Substitutions in a nanobody against an LprI family lysozyme inhibitor

The target is a lysozyme inhibitor LprI family protein from Gammaproteobacteria, or possibly one domain of it.

Target sequence: MTKAYSQIEMNQCAGLSLKAAEQELERVSKKIEEVYAHDENFLKMLEKSQSVWKESVKAEMDLMFPAPDKQKSYGSVYPLCASGFKLRLTLQRIEYLKAWLKGHSGGNACSGSIMHEYCINNEC

Starting nanobody, numbered sequentially along the chain: QVQLVESGGGLVQAGGSLRLSCAASGFTFFFSAMWWYRQAPGKEREWVAAIFSSIDTTWYADSVKGRFTISRDNAKNTVYLQMNSLKPEDTAVYYCNVFRLNLDGGFSMYWGQGTQVTVSA

A model of the two together, with the target as the first chain:
Amino acid sequence: MTKAYSQIEMNQCAGLSLKAAEQELERVSKKIEEVYAHDENFLKMLEKSQSVWKESVKAEMDLMFPAPDKQKSYGSVYPLCASGFKLRLTLQRIEYLKAWLKGHSGGNACSGSIMHEYCINNEC
Amino acid sequence: QVQLVESGGGLVQAGGSLRLSCAASGFTFFFSAMWWYRQAPGKEREWVAAIFSSIDTTWYADSVKGRFTISRDNAKNTVYLQMNSLKPEDTAVYYCNVFRLNLDGGFSMYWGQGTQVTVSA
Repeated sequence: MTKAYSQIEMNQCAGLSLKAAEQELERVSKKIEEVYAHDENFLKMLEKSQSVWKESVKAEMDLMFPAPDKQKSYGSVYPLCASGFKLRLTLQRIEYLKAWLKGHSGGNACSGSIMHEYCINNEC
Repeated sequence: QVQLVESGGGLVQAGGSLRLSCAASGFTFFFSAMWWYRQAPGKEREWVAAIFSSIDTTWYADSVKGRFTISRDNAKNTVYLQMNSLKPEDTAVYYCNVFRLNLDGGFSMYWGQGTQVTVSA
């Protein structure tokens, strides 16, 4: 009884956490599109980067869980473990993309396409 | 050792407000989600609100959306549930829950003891 409720709630929290992270990634990406709307070439590269990243997630999931029969090889907790691994990848991507919304403080020759932090919320 | 302590429950008239608190101790985290669940007599425990530590997102069950607000005070390591426009159907034991992604790739889940909320007609 208690074990069954704990597993159900564990699976629920893992699934909802992954969904929340995926929605946050979408929100961050859309916000970058808005802030950088003036730079069509950058936006084209962002779209390509997101597409490639989604493919990389599939590859990393296959690397972590390569067996064809997931239940047999990894047991009944496989969906929970898969959600956790995907959640980690998604959170890392969110943190990476947030650099474009944070902006740089100046004096960094390697900032690339990242706008100065003042320009994120102000016209430049 | 993770410990969660809920407080702020009580008896309130319909239309009233309460603020629940969940003080957390005994953990550091890479990622965690903090949840409020509730369980009415004879019913299964259900989530009502969530707040996530590493992303700027809060979530609410449809039954409480617009009436409840979850928030966090990082300095006090405390999560709050502001409950407004309370209805008799909100009567339940409210539980705080921490769900964390461990550095080793596993998950941990911790529950508080619960605090009773009773909404009279």

All structures and binding outcomes here are predictions, with no experimental measurements behind them.

Q: Evaluate L101M, in the binder's CDR3: better binder, worse binder, or equivalent?

A: Worse binder, by prediction, so the starting design remains the running best. Methionine lies against target Leu87 and Arg88 as leucine does, but binder Tyr37 loses its hydrogen bond to target Gln12, and binder Arg45 its salt bridge to target Glu9. The unbranched side chain may seat the nanobody differently.

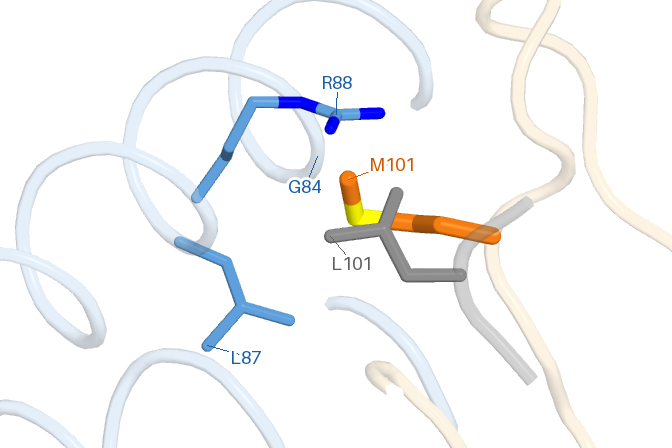
L101M is shown with the old side chain in gray, the new one in orange, and target Gly84, Leu87 and Arg88 in blue. In every panel, a dashed line is a polar contact in that particular model; only those that persist from model to model count as bonds in the text.

Q: What does S54N, in CDR2, do to the binder's affinity for the target?

A: Nothing meaningful; predicted affinity holds steady, and serine stays. Both small polar residues only graze target Leu91 and Lys98. Nearby, binder Asp56 gains a salt bridge to target Arg27 but also approaches the negative Glu24, effects that may cancel.

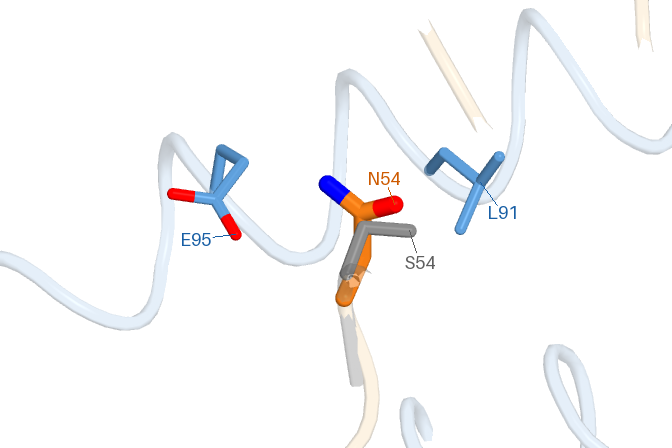
S54N is shown with target Leu91 and Glu95.

Q: Does D56F, also in CDR2, reduce the binder's affinity?

A: Yes, modelled affinity seems to decrease, and the variant is dropped. Aspartate brushes target Glu24, whereas phenylalanine finds no stable partner. These contacts explain little, though an exposed hydrophobic ring may suit this charged edge poorly.

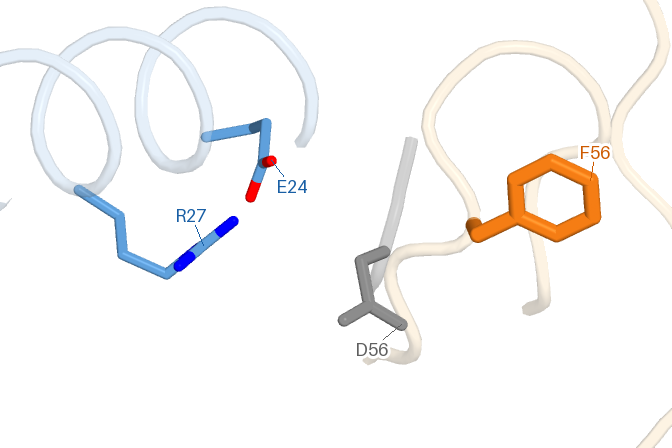
D56F is shown with target Glu24 and Arg27.

Q: In CDR3, does F99K reduce affinity for the target?

A: Yes, it greatly reduces predicted affinity, and phenylalanine stays. Binder Phe99 covers target Met10, Cys13 and Ala14, while the lysine variant cannot be placed reliably on the target. Burying a charge against that nonpolar patch is probably costly.

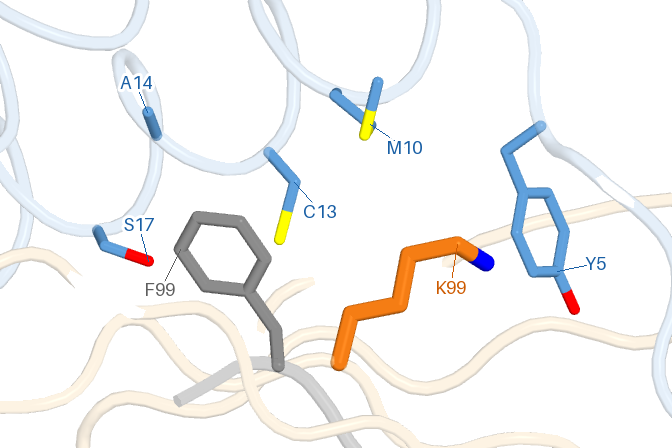
F99K is shown with target Met10, Cys13, Ala14 and their neighbors.

Q: May I ask whether F99W is bad news for binding?

A: Yes, the prediction is very bad news, and the variant is set aside. Phenylalanine's fit against target Met10, Cys13 and Ala14 gives way to an uncertain binding arrangement. The larger ring may be hard to accommodate in this particular sequence, but there are no dependable contacts to confirm that.

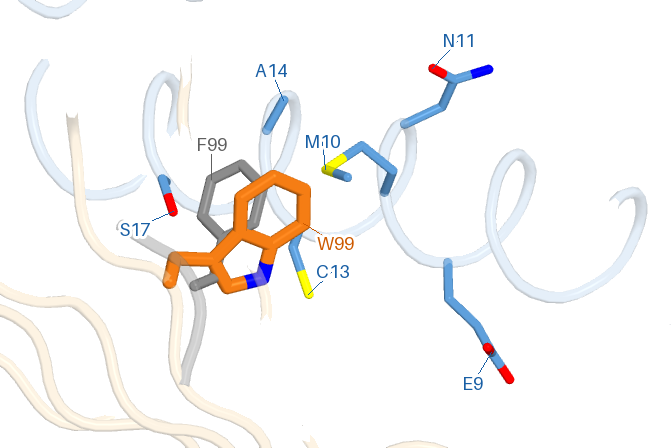
F99W is laid onto the earlier design's pose, beside target Met10, Cys13, Ala14 and Ser17.

Q: Evaluate A33P, in CDR1: better binder, worse binder, or equivalent?

A: A far worse binder is predicted, so alanine stays. It makes only light contact with target Ser17, yet the proline variant has no convincing docked position. Proline restricts the backbone and removes its amide hydrogen, so it may distort the support for neighboring binder residues.

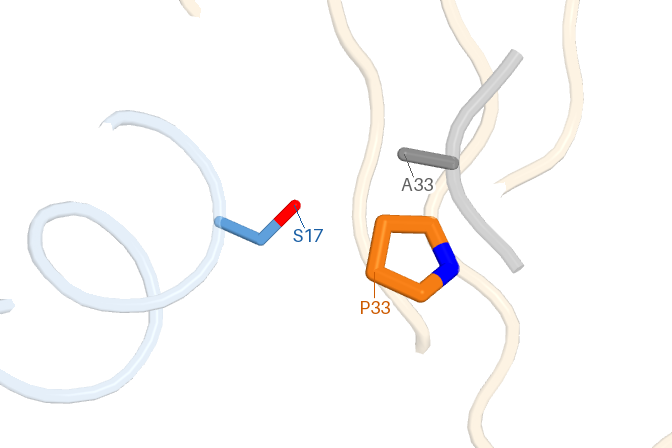
A33P is shown with target Ser17.

Q: What do F31Y in CDR1 and N97D and F99V in CDR3 together do to affinity?

A: They lower predicted affinity sharply, and none is kept. In the running best, binder Phe31 rests on target Ser17, Leu87 and Leu91, binder Asn97 skims target Cys13, and binder Phe99 covers its nonpolar patch. The variant yields no trustworthy complex. The added hydroxyl, the new charge and the missing ring could each contribute.

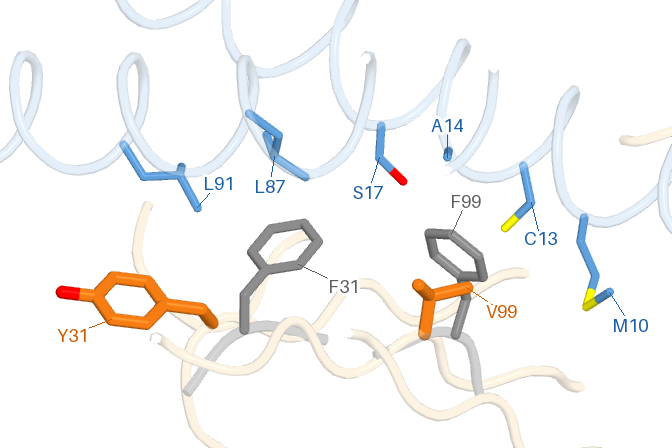
F99V and F31Y are shown with target Met10, Cys13, Ala14, Ser17, Leu87 and Leu91.

Q: Does combining F52N in CDR2 with N97I and F99V reduce affinity?

A: Yes, computed affinity seems to fall steeply, and the running best stands. The variant removes the binder rings that cover target Ser17 and Ala20 (position 52) and target Met10, Cys13 and Ala14 (position 99), and its placement becomes unreliable. Lost aromatic packing is a plausible cause, but F99V is never tested alone and cannot be singled out.

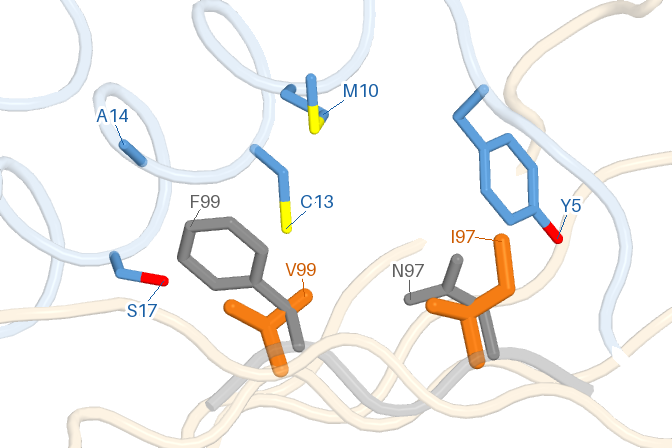
F99V and N97I are shown with target Tyr5, Met10, Cys13, Ala14 and Ser17.

Q: Would you say that W59M, in CDR2, is bad news for binding?

A: No, it is predicted to be good news, and this variant becomes the running best. Methionine meets the same target residues as tryptophan: Leu16, Lys19 and Ala20. Binder Ile55 now reaches target Ala21, and binder Asp56 gains a backbone hydrogen bond with target Glu24, although their like charges draw close. A slimmer, flexible side chain may let the loop settle better.

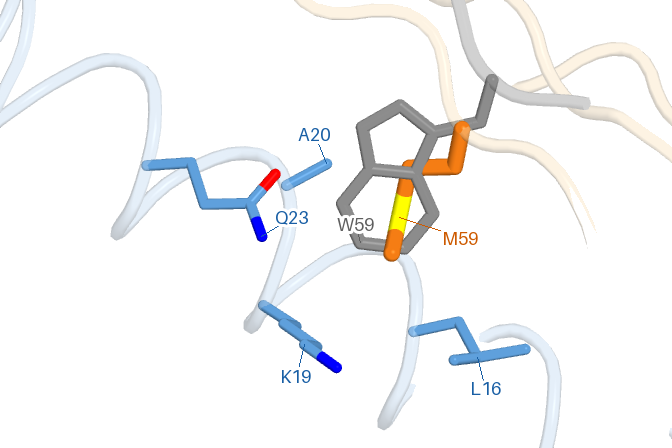
W59M is shown with target Leu16, Lys19, Ala20 and Gln23.

Q: Evaluate I55V, in the same loop: better binder, worse binder, or equivalent?

A: Worse binder, as modelled, so isoleucine stays. It spans target Ala20, Ala21 and Glu24, while valine retains only Glu24, and binder Thr57 loses its backbone hydrogen bond with that glutamate. Isoleucine's extra carbon apparently helps it reach the short alanine side chains.

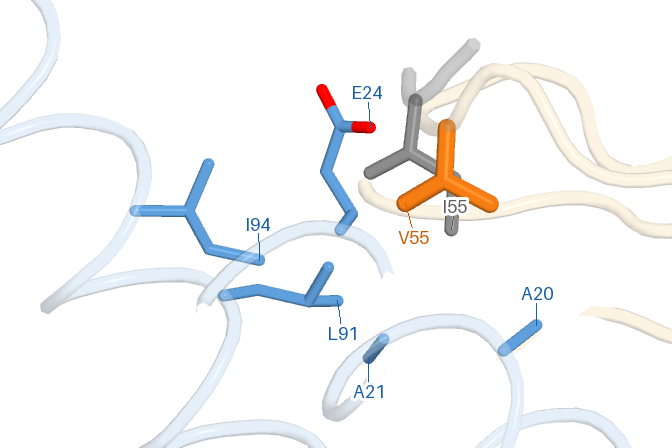
I55V is shown with target Ala20, Ala21, Glu24, Leu91 and Ile94.

Q: What do F30L, T57I and F107G, one in each CDR, do to affinity?

A: They lower expected affinity greatly, and all are discarded. Binder Phe107 nestles against target Met10, Leu80, Cys81 and Gly84, a surface that glycine scarcely reaches. Binder Ile57 keeps target Ala20 but loses threonine's hydrogen bonding to Glu24, and position 30 loses a faint contact with target Arg88. Uncovering the hydrophobic patch looks costly, though the effects cannot be separated.

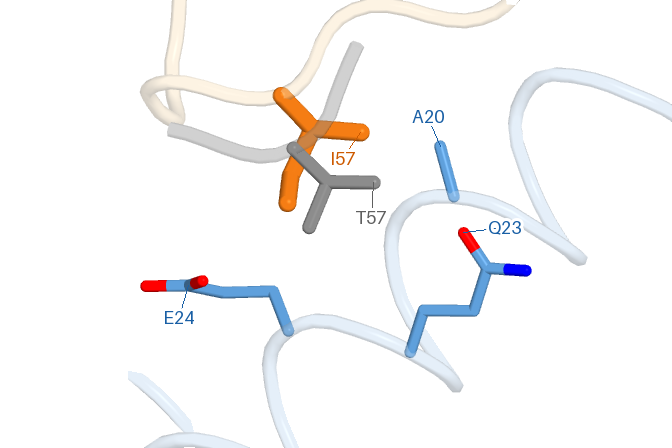
T57I is shown with target Ala20, Gln23 and Glu24.

Q: Does W35F, in CDR1, reduce the binder's affinity?

A: No, predicted affinity seems to increase, and W35F joins W59M in the running best. Either ring sits on target Cys13 and Leu16, so the smaller one appears sufficient. The contacts do not explain the gain, since the only changes elsewhere are losses.

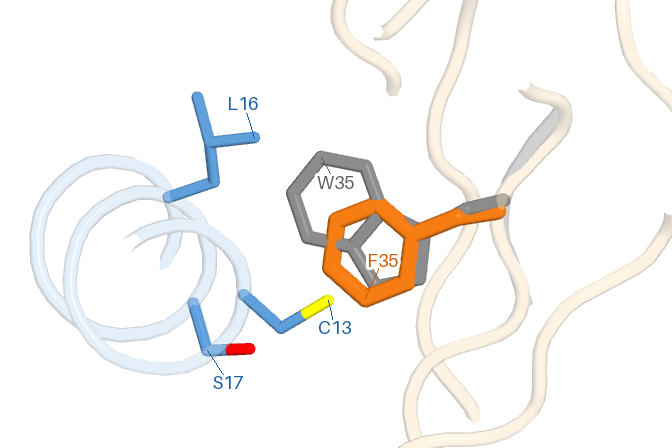
W35F is shown with target Cys13, Leu16 and Ser17.

Q: Taken together, do T57V in CDR2 and F99W and G105F in CDR3 reduce affinity?

A: No, they raise computed affinity, and all three enter the running best. Binder Val57 trades a hydrogen bond to target Glu24 for packing along Ala20, Gln23 and Glu24. Binder Trp99 keeps target Met10, Cys13 and Ala14, gives up Leu80, and adds Ser17 and Leu87. Where glycine hardly meets target Arg88, binder Phe105 lies against both it and target Phe85.

Broader packing may explain the gain, but no substitution earns the credit alone. F99W by itself fares badly in the starting design, so its effect appears to depend on the surrounding binder residues.

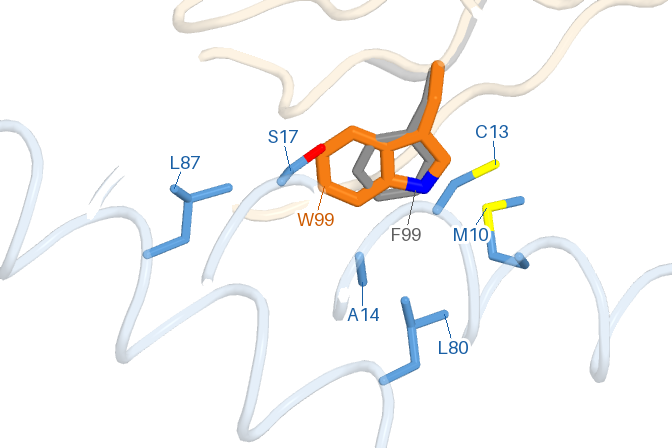
F99W is shown with target Met10, Cys13, Ala14, Ser17, Leu80 and Leu87.

Q: May I ask whether F105W is bad news for binding?

A: No, the prediction is neither good nor bad, and phenylalanine stays. Tryptophan keeps target Phe85 and Arg88 and extends to Met64, while binder Met109 loses target Ser6. Either aromatic side chain seems to serve here.

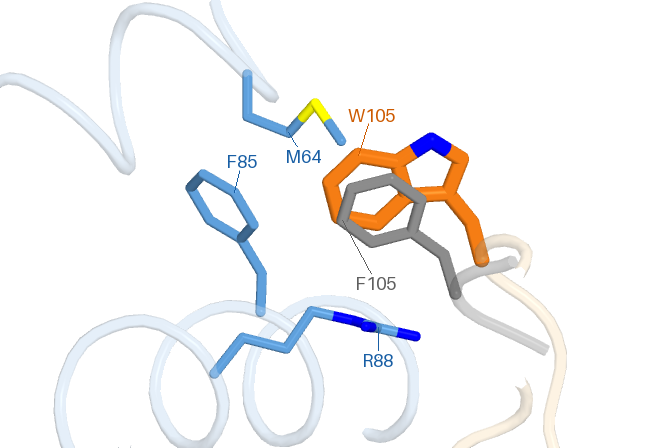
F105W is shown with target Met64, Phe85 and Arg88.

Q: Evaluate F30Q, in CDR1: better binder, worse binder, or equivalent?

A: Equivalent, by prediction, so the running best is unchanged. Phenylalanine leans on target Arg88 and Leu91, whereas glutamine makes no lasting contact. New backbone hydrogen bonds from binder Phe105 and Gly106 to target Arg88 may compensate.

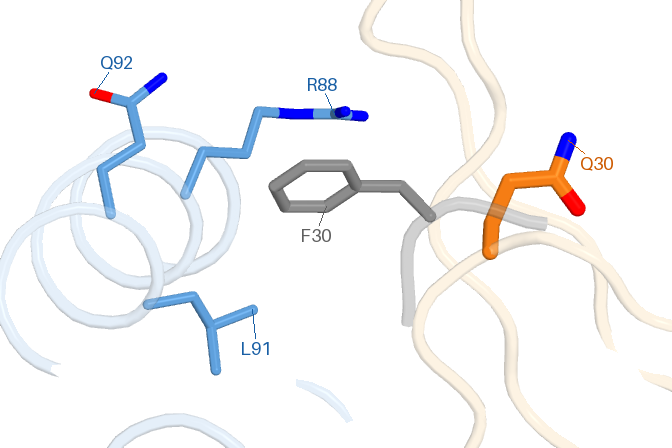
F30Q is shown with target Arg88, Leu91 and Gln92.

Q: What does V57E, in CDR2, do to affinity?

A: Nothing meaningful; modelled affinity holds steady, and valine stays. Glutamate only brushes target Ala20, Gln23 and Glu24, where valine fits closely, but binder Asp56 gains a backbone hydrogen bond with target Glu24. Valine's packing therefore seems dispensable.

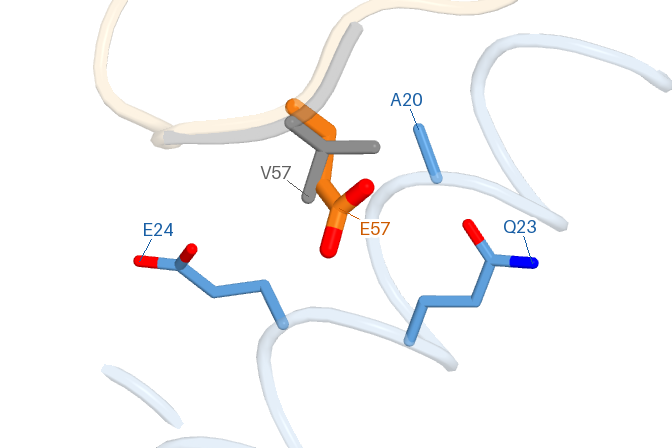
V57E is shown with target Ala20, Gln23 and Glu24.

The best design overall carries W35F, T57V, W59M, F99W and G105F. Its interface is modelled with confidence, and it is predicted to bind far better than the start.

Final sequence: QVQLVESGGGLVQAGGSLRLSCAASGFTFFFSAMFWYRQAPGKEREWVAAIFSSIDVTMYADSVKGRFTISRDNAKNTVYLQMNSLKPEDTAVYYCNVWRLNLDFGFSMYWGQGTQVTVSA

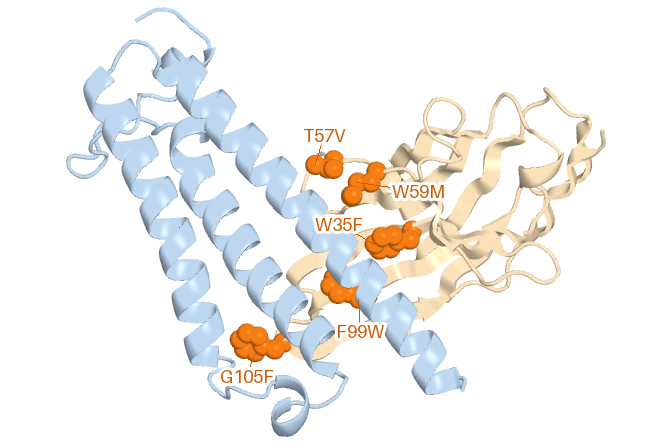
The final complex is shown with the target in pale blue, the binder in pale orange, and the substituted side chains as orange spheres.

The predictions favor a largely hydrophobic binder surface spread over the target's helices. At its center, binder position 99 calls for an aromatic ring over target Met10, Cys13 and Ala14, with the choice of phenylalanine or tryptophan depending on the rest of the sequence. Around target Leu16, binder Phe35 and Met59 are preferred to tryptophans. Binder Ile55 does better than valine beside target Ala20 and Ala21, and binder Leu101 better than methionine beside target Leu87 and Arg88. The binder's Phe31, Phe52, Phe107 and an aromatic residue at 105 extend the packing, though their individual contributions are not isolated.

The favored design also keeps polar links from binder Tyr37 to target Gln12, binder Arg45 to target Glu9, and the backbone of binder Asn102 to target Arg88. Binder positions 30, 54 and 57 tolerate some polar substitutions. The predictions argue against lysine at 99, proline at 33, phenylalanine at 56, and combinations that strip the rings from 52, 99 or 107.